Interviewer: The target is ADP-ribose pyrophosphatase from Euryarchaeota: MIKMKMRPLAVDAIVIYRDRLVFIKRKNEPYKGMLALPGGFVEEGETTEQAAIREVWEETGLKAEILKLVGVYSNPHRDPRGPVVSICYLLKAAGEHKASTDASEVILLKPAEVPMLAFDHNAMISDAEKECNLNGILSEVQEHHDPQQRRPEVP

The starting minibinder is: MRRTDVIVHVIIRDPRGKLYALEAVQNVPATPKSEREARRRVTREARKMAREIKAEMERRAAQ

Computed backbone of the complex, before any changes:
């Protein structure tokens, strides 16, 4: 028997900026004070890809482009607000831009520095590492985006 | 025999513009053949249901 349910739809974005991943510090419940991936509900008139790009811009000030679909995250309890389905994309921020805005506190971390995140976002990053060559892409972006041999900040 | 869920999501926009995922799930034997057949079947049925849901949403919005 095929079981069917209607569920709210959101997106989350794993954003590569230089050799780091982009997070926001949540200002509101649920998970107030924890880091999360940029993301939000899909709005009228846009695709899920456009929603991911828009949320990244709104929350971080970064202009980014889609590299890959990471997956669909549909655990009924992943979001305490309700049974939200999230589509996760892997994106790359283009060019050299300031990484933050006053809209959200933006945190840049290397993969090894990523703490416990809000929602199921740690699982999304783990899947991107396993299925989307996330760590390989991070190494490639660093090598190809520093033509003046400028060294990234390394902790 | 091991079994697995085949899961399909179809995006539905209501008359007010809010988006939902219609989630369709079927548990099947965990074999490549069964999973391929289920994915085709579940996708077809989910799209059919999505059209029916959209039609109902439109009828209710018109009352």
């Amino acid at each position: 028997m095929i079981k069917m349910k209607m569920r709210p739809l959101a997106v989350d974005a794993i954003v590569i900026y230089r050799d780091r991943l982009v997070f926001i510090k949540r200002k509101n419940e649920p998970y107030k004070g924890m880091l999360a991936l940029p993301g939000g509900f899909v709005e009228e008139g846009e695709t899920t890809e456009q929603a991911a790009i828009r949320e990244v811009w709104e929350e971080t000030g970064l202009k980014a482009e889609i590299l890959k679909l990471v997956g669909v995250y549909s655990n009924p309890h992943r979001d305490p607000r309700g049974p939200v389905v999230s589509i996760c994309y892997l994106l790359k921020a283009a060019g050299e831009h300031k990484a933050s805005t006053d809209a959200s506190e933006v945190i840049l971390l290397k993969p090894a520095e990523v703490p416990m995140l809000a929602f199921d976002h740690n699982a999304m990053i783990s899947d991107a590492e396993k299925e989307c060559n996330l760590n390989g892409i991070l190494s490639e972006v660093q090598e190809h985006h520093d033509p003046q041999q400028r060294r990234p900040e390394v902790p | 025999m091991r079994r697995t869920d085949v899961i399909v999501h179809v995006i539905i926009r209501d008359p007010r513009g809010k988006l939902y995922a219609l989630e369709a799930v079927q548990n099947v034997p965990a074999t490549p053949k069964s999973e391929r057949e289920a994915r085709r079947r579940v996708t077809r049925e989910a799209r059919k249901m999505a059209r029916e849901i959209k039609a109902e949403m439109e009828r209710r919005a018109a009352q």

Designer: Every structure and outcome here is a model's prediction, not a laboratory measurement.

Interviewer: Round 1 is L22A+Q26L. The binder's Leu22 rests on the target's Met4 and Met6, and its Gln26 on the target's Ile2. Does the variant gain or lose predicted affinity?

Designer: It loses heavily, and the model can no longer place the binder reliably. Alanine probably leaves a gap beside the methionines, though either mutation could be responsible. The starting design remains the parent sequence.

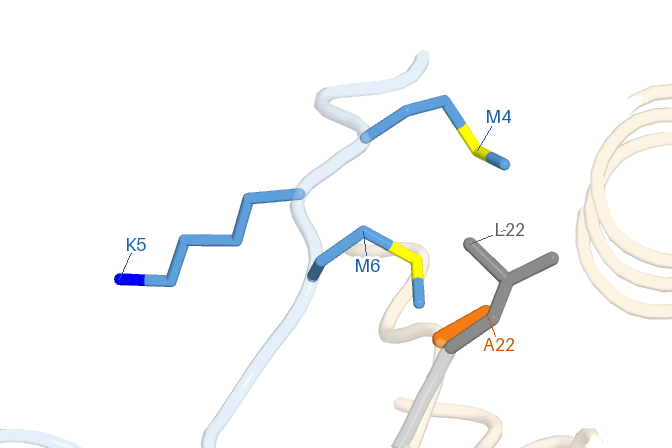
L22A beside the target's Met4, Lys5 and Met6, with the old side chain gray, the new one orange and target residues blue. Each close-up shows one of several predicted models, with close polar atoms joined by dashes; the text counts only contacts that most of the models share.

Interviewer: Round 2 is Q26E alone, changing that neighbor of the target's Ile2. Say whether it raises predicted binding.

Designer: It doesn't; binding is about flat, so we keep the parent. Glutamate still meets Ile2, which suggests that its similar shape matters more than its charge.

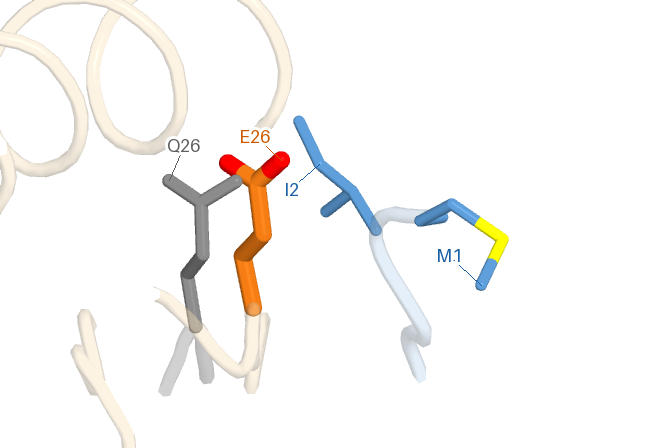
Q26E with the target's Met1 and Ile2.

Interviewer: Round 3 is I12V+Y20W. Both old residues touch the target's Met6, and Tyr20 also touches its Arg7. Does this strengthen, weaken or preserve binding?

Designer: Strengthens, by this estimate, and the variant becomes the parent sequence. The partners are unchanged. Tryptophan's broader ring may cover them better, but this round can't separate the two mutations.

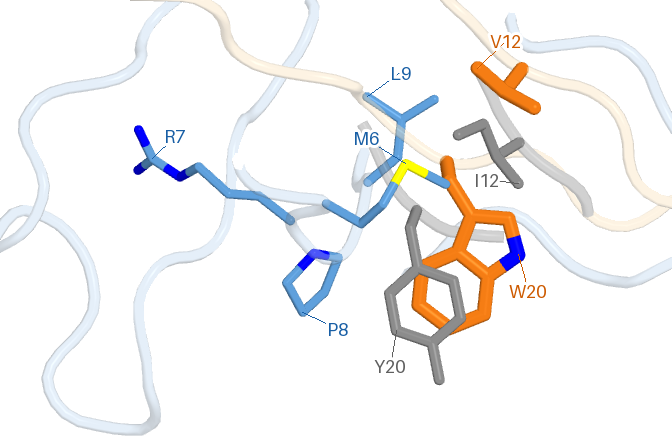
Y20W and I12V with the target's Met6, Arg7, Pro8 and Leu9.

Interviewer: Round 4, W20Y, reverts the ring lying against the target's Met6 and Arg7 while keeping the binder's Val12. Is affinity expected to rise or fall?

Designer: It falls. Tyrosine holds Met6 but loses Arg7 in this model. That isolates a benefit from tryptophan, plausibly its larger surface, and Trp20 stays.

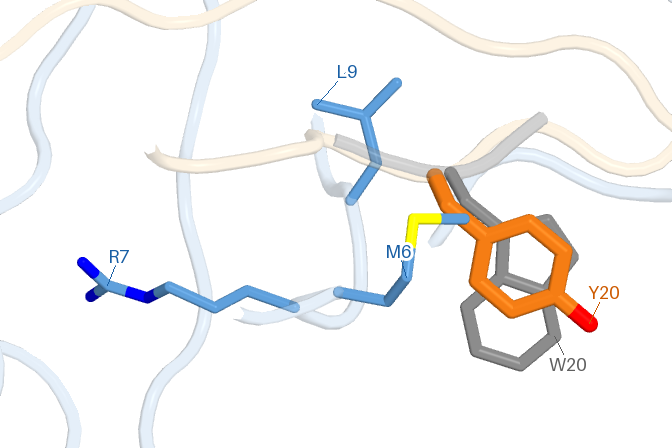
W20Y with the target's Met6, Arg7 and Leu9.

Interviewer: Round 5 is V12M+V25F. Val12 touches the target's Met6, and Val25 makes a backbone hydrogen bond with the target's Lys3. Does modelled binding go up?

Designer: No, it goes down, and neither is kept. The new methionine still reaches Met6, while phenylalanine retains the hydrogen bond and also leans on Lys3. These contacts don't explain the decline.

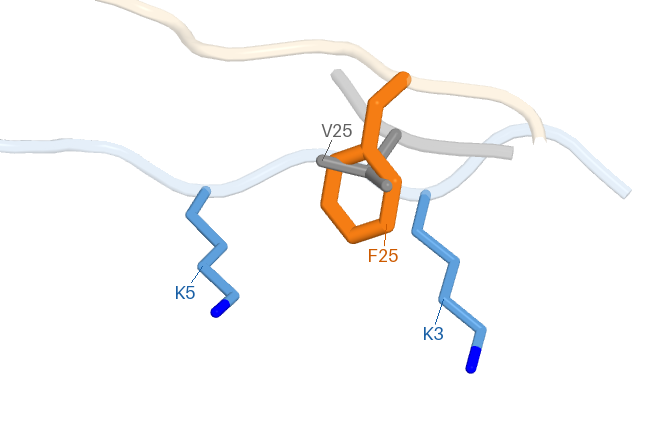
V25F with the target's Lys3 and Lys5.

Interviewer: Round 6 is R13D+E45Q. Arg13 grazes the target's Glu46 and Thr47, and the binder's Glu45 sits against the target's Ile2. What's your estimate for binding?

Designer: Weaker, so the parent stands. Glutamine keeps the Ile2 contact, and aspartate just brushes the target's Glu44. Replacing a positive charge with a negative one beside that acidic loop may be the cost, although it isn't tested alone.

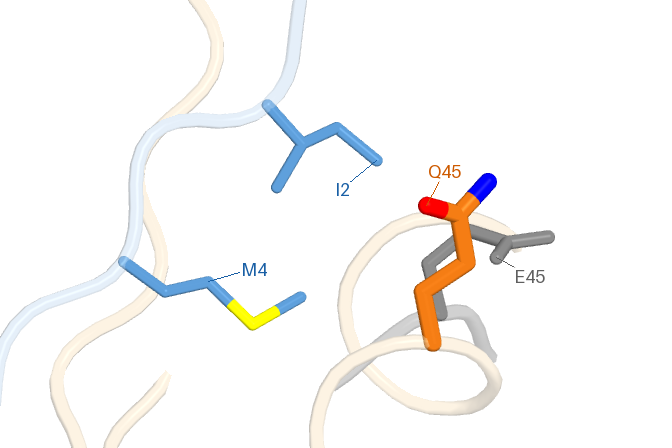
E45Q with the target's Ile2 and Met4.

Interviewer: Round 7 is A21I. Ala21 bonds backbone to backbone with the target's Arg7 and touches its Val85. Is predicted affinity gained or lost?

Designer: Lost, by a wide margin, so alanine stays. Isoleucine keeps the hydrogen bond and presses on the target's Arg7, Leu9 and Val85. Other contacts appear nearby, but the binder's His9 comes off Val85. I infer that the extra bulk shifts how the binder sits.

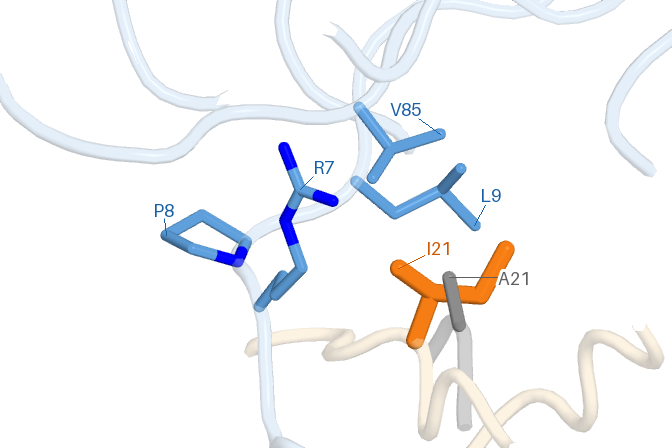
A21I with the target's Arg7, Pro8, Leu9 and Val85.

Interviewer: Round 8 is A24F, where alanine meets the target's Met4. Say whether computed binding improves.

Designer: It doesn't; it declines, and the mutation is dropped. The ring reaches the target's Ile2 as well as Met4. The binder's Leu22 and Met49 lose Met4 and its Val12 loses Met6, while its Ile53 and Met57 pick up those methionines, respectively. The ring seems to displace packing that already fits.

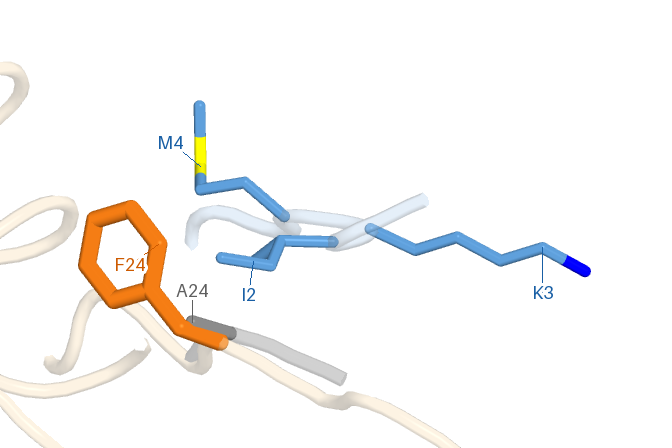
A24F with the target's Ile2, Lys3 and Met4.

Interviewer: Round 9 is I11L. In the parent, Ile11 only skims the target's Thr48 and Ile87. Would you expect stronger, weaker or unchanged binding?

Designer: Stronger, by this estimate. Leucine settles against the target's Leu9. It has the same volume as isoleucine but branches farther from the backbone, which may suit this hydrophobic spot. The parent sequence now carries I11L, I12V and Y20W.

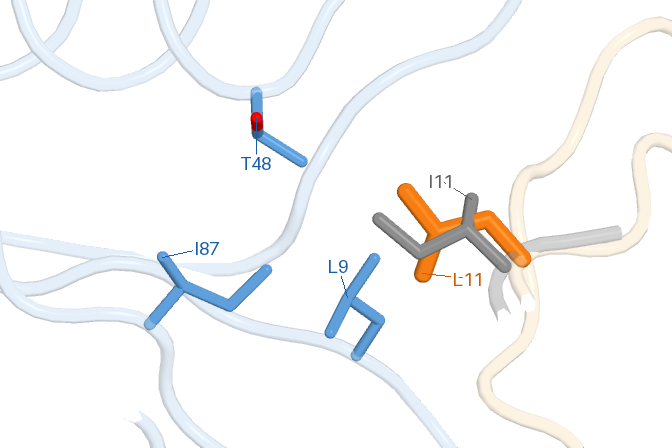
I11L with the target's Leu9, Thr48 and Ile87.

Interviewer: Round 10 is L19V+A46V. Leu19 lies on the target's Leu9 and Val42, and the binder's Ala46 hardly reaches the target's Met4. Which way does predicted affinity move?

Designer: Down, so the parent is unchanged. Val19 keeps both partners and Val46 now contacts Met4. However, the binder's Leu22 loses Met4, its Ile53 loses the target's Met6, and its Gly17 loses a backbone hydrogen bond to the target's Gly45. Either mutation might be unsettling the fit.

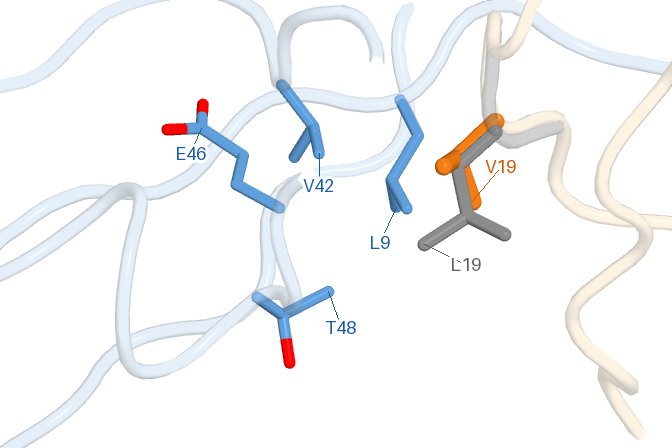
L19V with the target's Leu9, Val42, Glu46 and Thr48.

Interviewer: Round 11 is L19W+E23L. Leu19 has those same partners. Glu23 forms a backbone hydrogen bond with the target's Lys5, and both packs and forms a salt bridge with its Arg7. Does this raise predicted binding?

Designer: It lowers it sharply, leaving no dependable binding arrangement, and we keep neither. Leucine cannot form the salt bridge, and tryptophan may be too large for its site; both could contribute.

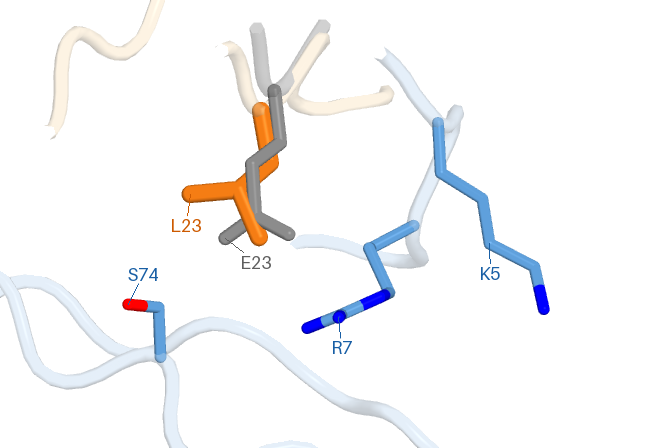
E23L with the target's Lys5, Arg7 and Ser74.

Interviewer: Round 12 is L11I+V42G. Leu11 touches the target's Leu9, and the binder's Val42 touches the target's Ile2. Is binding strengthened, weakened or preserved?

Designer: Greatly weakened in the prediction, so the parent holds. Isoleucine still contacts Leu9, but glycine scarcely reaches Ile2, and the binder's Leu22 trades the target's Met4 for Lys5. Round 9 already favors leucine at 11. Glycine probably adds to the loss by removing a hydrophobic side chain and loosening the binder's helix.

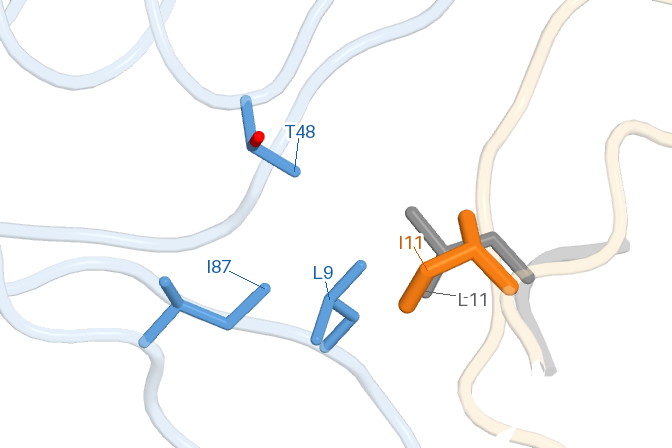
L11I with the target's Leu9, Thr48 and Ile87.

Interviewer: Round 13 is A21L+V25F. Their backbones bond to the target's Arg7 and Lys3, respectively, and Ala21 touches its Val85. Gain or loss in modelled affinity?

Designer: A large loss, and both are discarded. Those contacts survive, phenylalanine leans on Lys3, and the binder's Arg41 meets the target's Ile2. But the binder's His9, Gly17 and Trp20 lose the target's Val85, Gly45 and Arg7, respectively. The echo of A21I suggests crowding at 21, though V25F may share the blame.

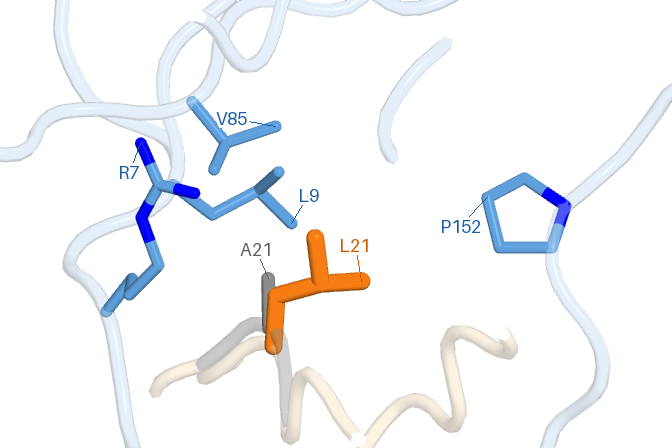
A21L with the target's Arg7, Leu9, Val85 and Pro152.

Interviewer: Round 14 is V12F, changing the valine against the target's Met6. Say whether predicted binding rises.

Designer: It doesn't; it drops steeply, so valine stays. Phenylalanine also touches Met6, and the contacts alone give no explanation. Limited room is a possibility, consistent with the decline in the variant carrying methionine here.

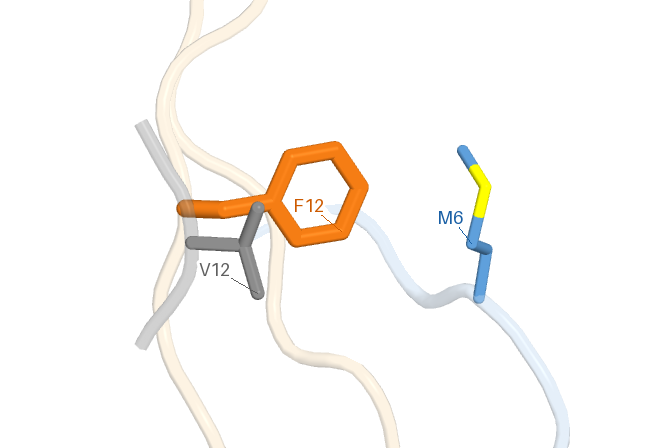
V12F with the target's Met6.

Interviewer: Round 15 is L19F+L22Q. Leu19 covers the target's Leu9 and Val42, and Leu22 its Met4 and Met6. What's your best estimate for binding?

Designer: Much weaker, with no trustworthy placement of the binder, so the parent stays. Glutamine puts a polar group against the methionines, and phenylalanine may crowd its neighbors. I can't apportion the effect.

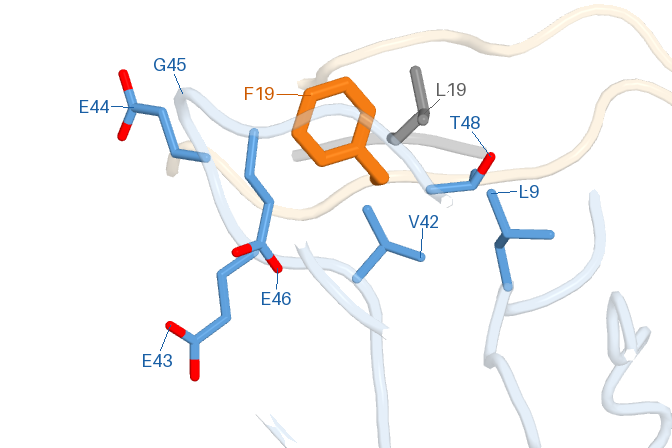
L19F with the target's Leu9, Val42, Glu43, Glu44, Gly45, Glu46 and Thr48.

Interviewer: Round 16 is E23F alone, replacing the glutamate that pairs with the target's Lys5 backbone and Arg7 side chain. Does it gain or lose predicted affinity?

Designer: It loses a great deal, and the model is again unsure where the binder goes. Glu23 stays. Neither phenylalanine nor the earlier leucine can balance Arg7's charge, so the salt bridge is probably important.

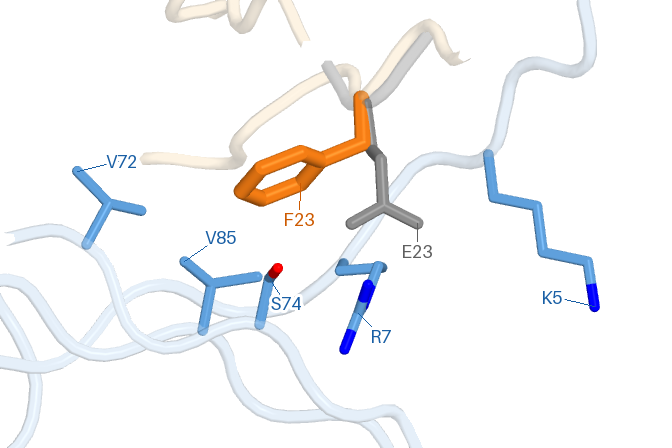
E23F with the target's Lys5, Arg7, Val72, Ser74 and Val85.

Interviewer: Round 17 is R41L. The binder's Arg41 makes only glancing contact with the target's Ile2. Does computed binding increase?

Designer: No, it's roughly level, and we retain the parent. Leucine does pack against Ile2, but that brings no evident benefit.

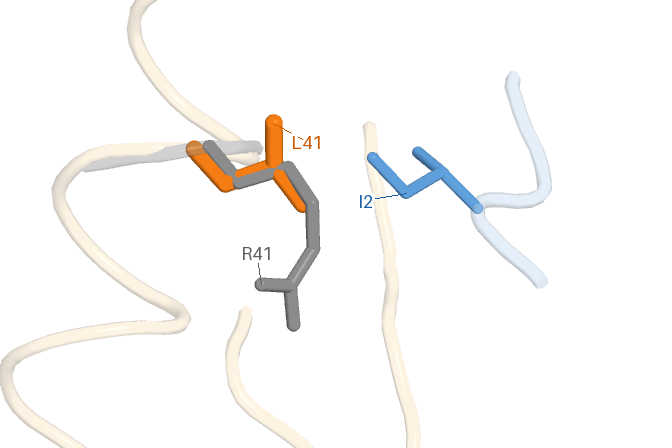
R41L with the target's Ile2.

Interviewer: Round 18 is R41I, at that same arginine near the target's Ile2. Does it strengthen, weaken or preserve binding?

Designer: Preserves it, by this estimate, so Arg41 remains. Isoleucine only grazes Ile2. With all three side chains faring alike, this position looks peripheral.

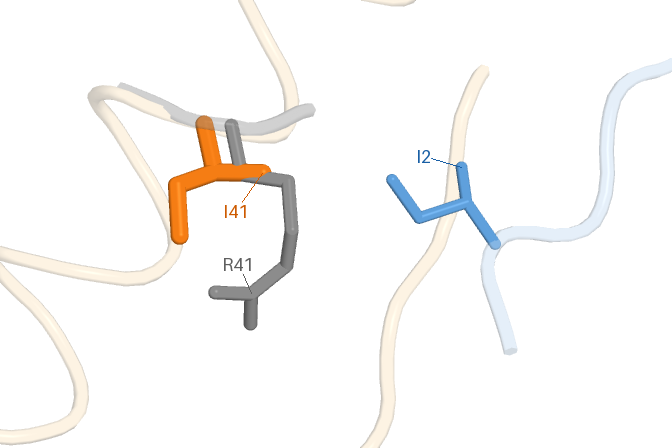
R41I with the target's Ile2.

Interviewer: Which design comes out best?

Designer: The one carrying I11L+I12V+Y20W, with a confidently modelled interface and far better predicted binding than the start: MRRTDVIVHVLVRDPRGKLWALEAVQNVPATPKSEREARRRVTREARKMAREIKAEMERRAAQ

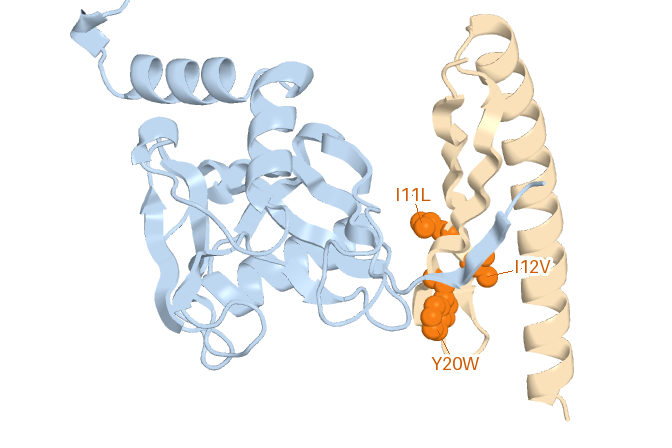
The whole final complex, with the target pale blue, the binder pale orange and the side chains changed by I11L, I12V and Y20W as orange spheres.

Interviewer: What does this target want from a binder?

Designer: The predictions favor a strand paired with the target's N-terminal strand, the binder's Ala21, Glu23 and Val25 bonding to the backbone of the target's Arg7, Lys5 and Lys3. Along the binder strand, they favor tryptophan at 20 against the target's Met6, Arg7 and Pro8, small residues at 21 and 24, and an acidic side chain at 23 for Arg7. From the neighboring strand, they favor leucine at 11 against the target's Leu9 and a compact residue at 12 against Met6.

The binder's Leu19, Leu22 and Val42 look worth keeping as hydrophobic partners for the target's Leu9, methionines and Ile2, as does its Arg13 beside the acidic loop, though all were changed only in paired mutations. Binder positions 26 and 41 tolerate the single mutations tried.

The predictions argue against bulk at binder positions 12, 21 and 24, and against a hydrophobic residue at 23. An added contact is not enough in these models, particularly when it displaces existing packing.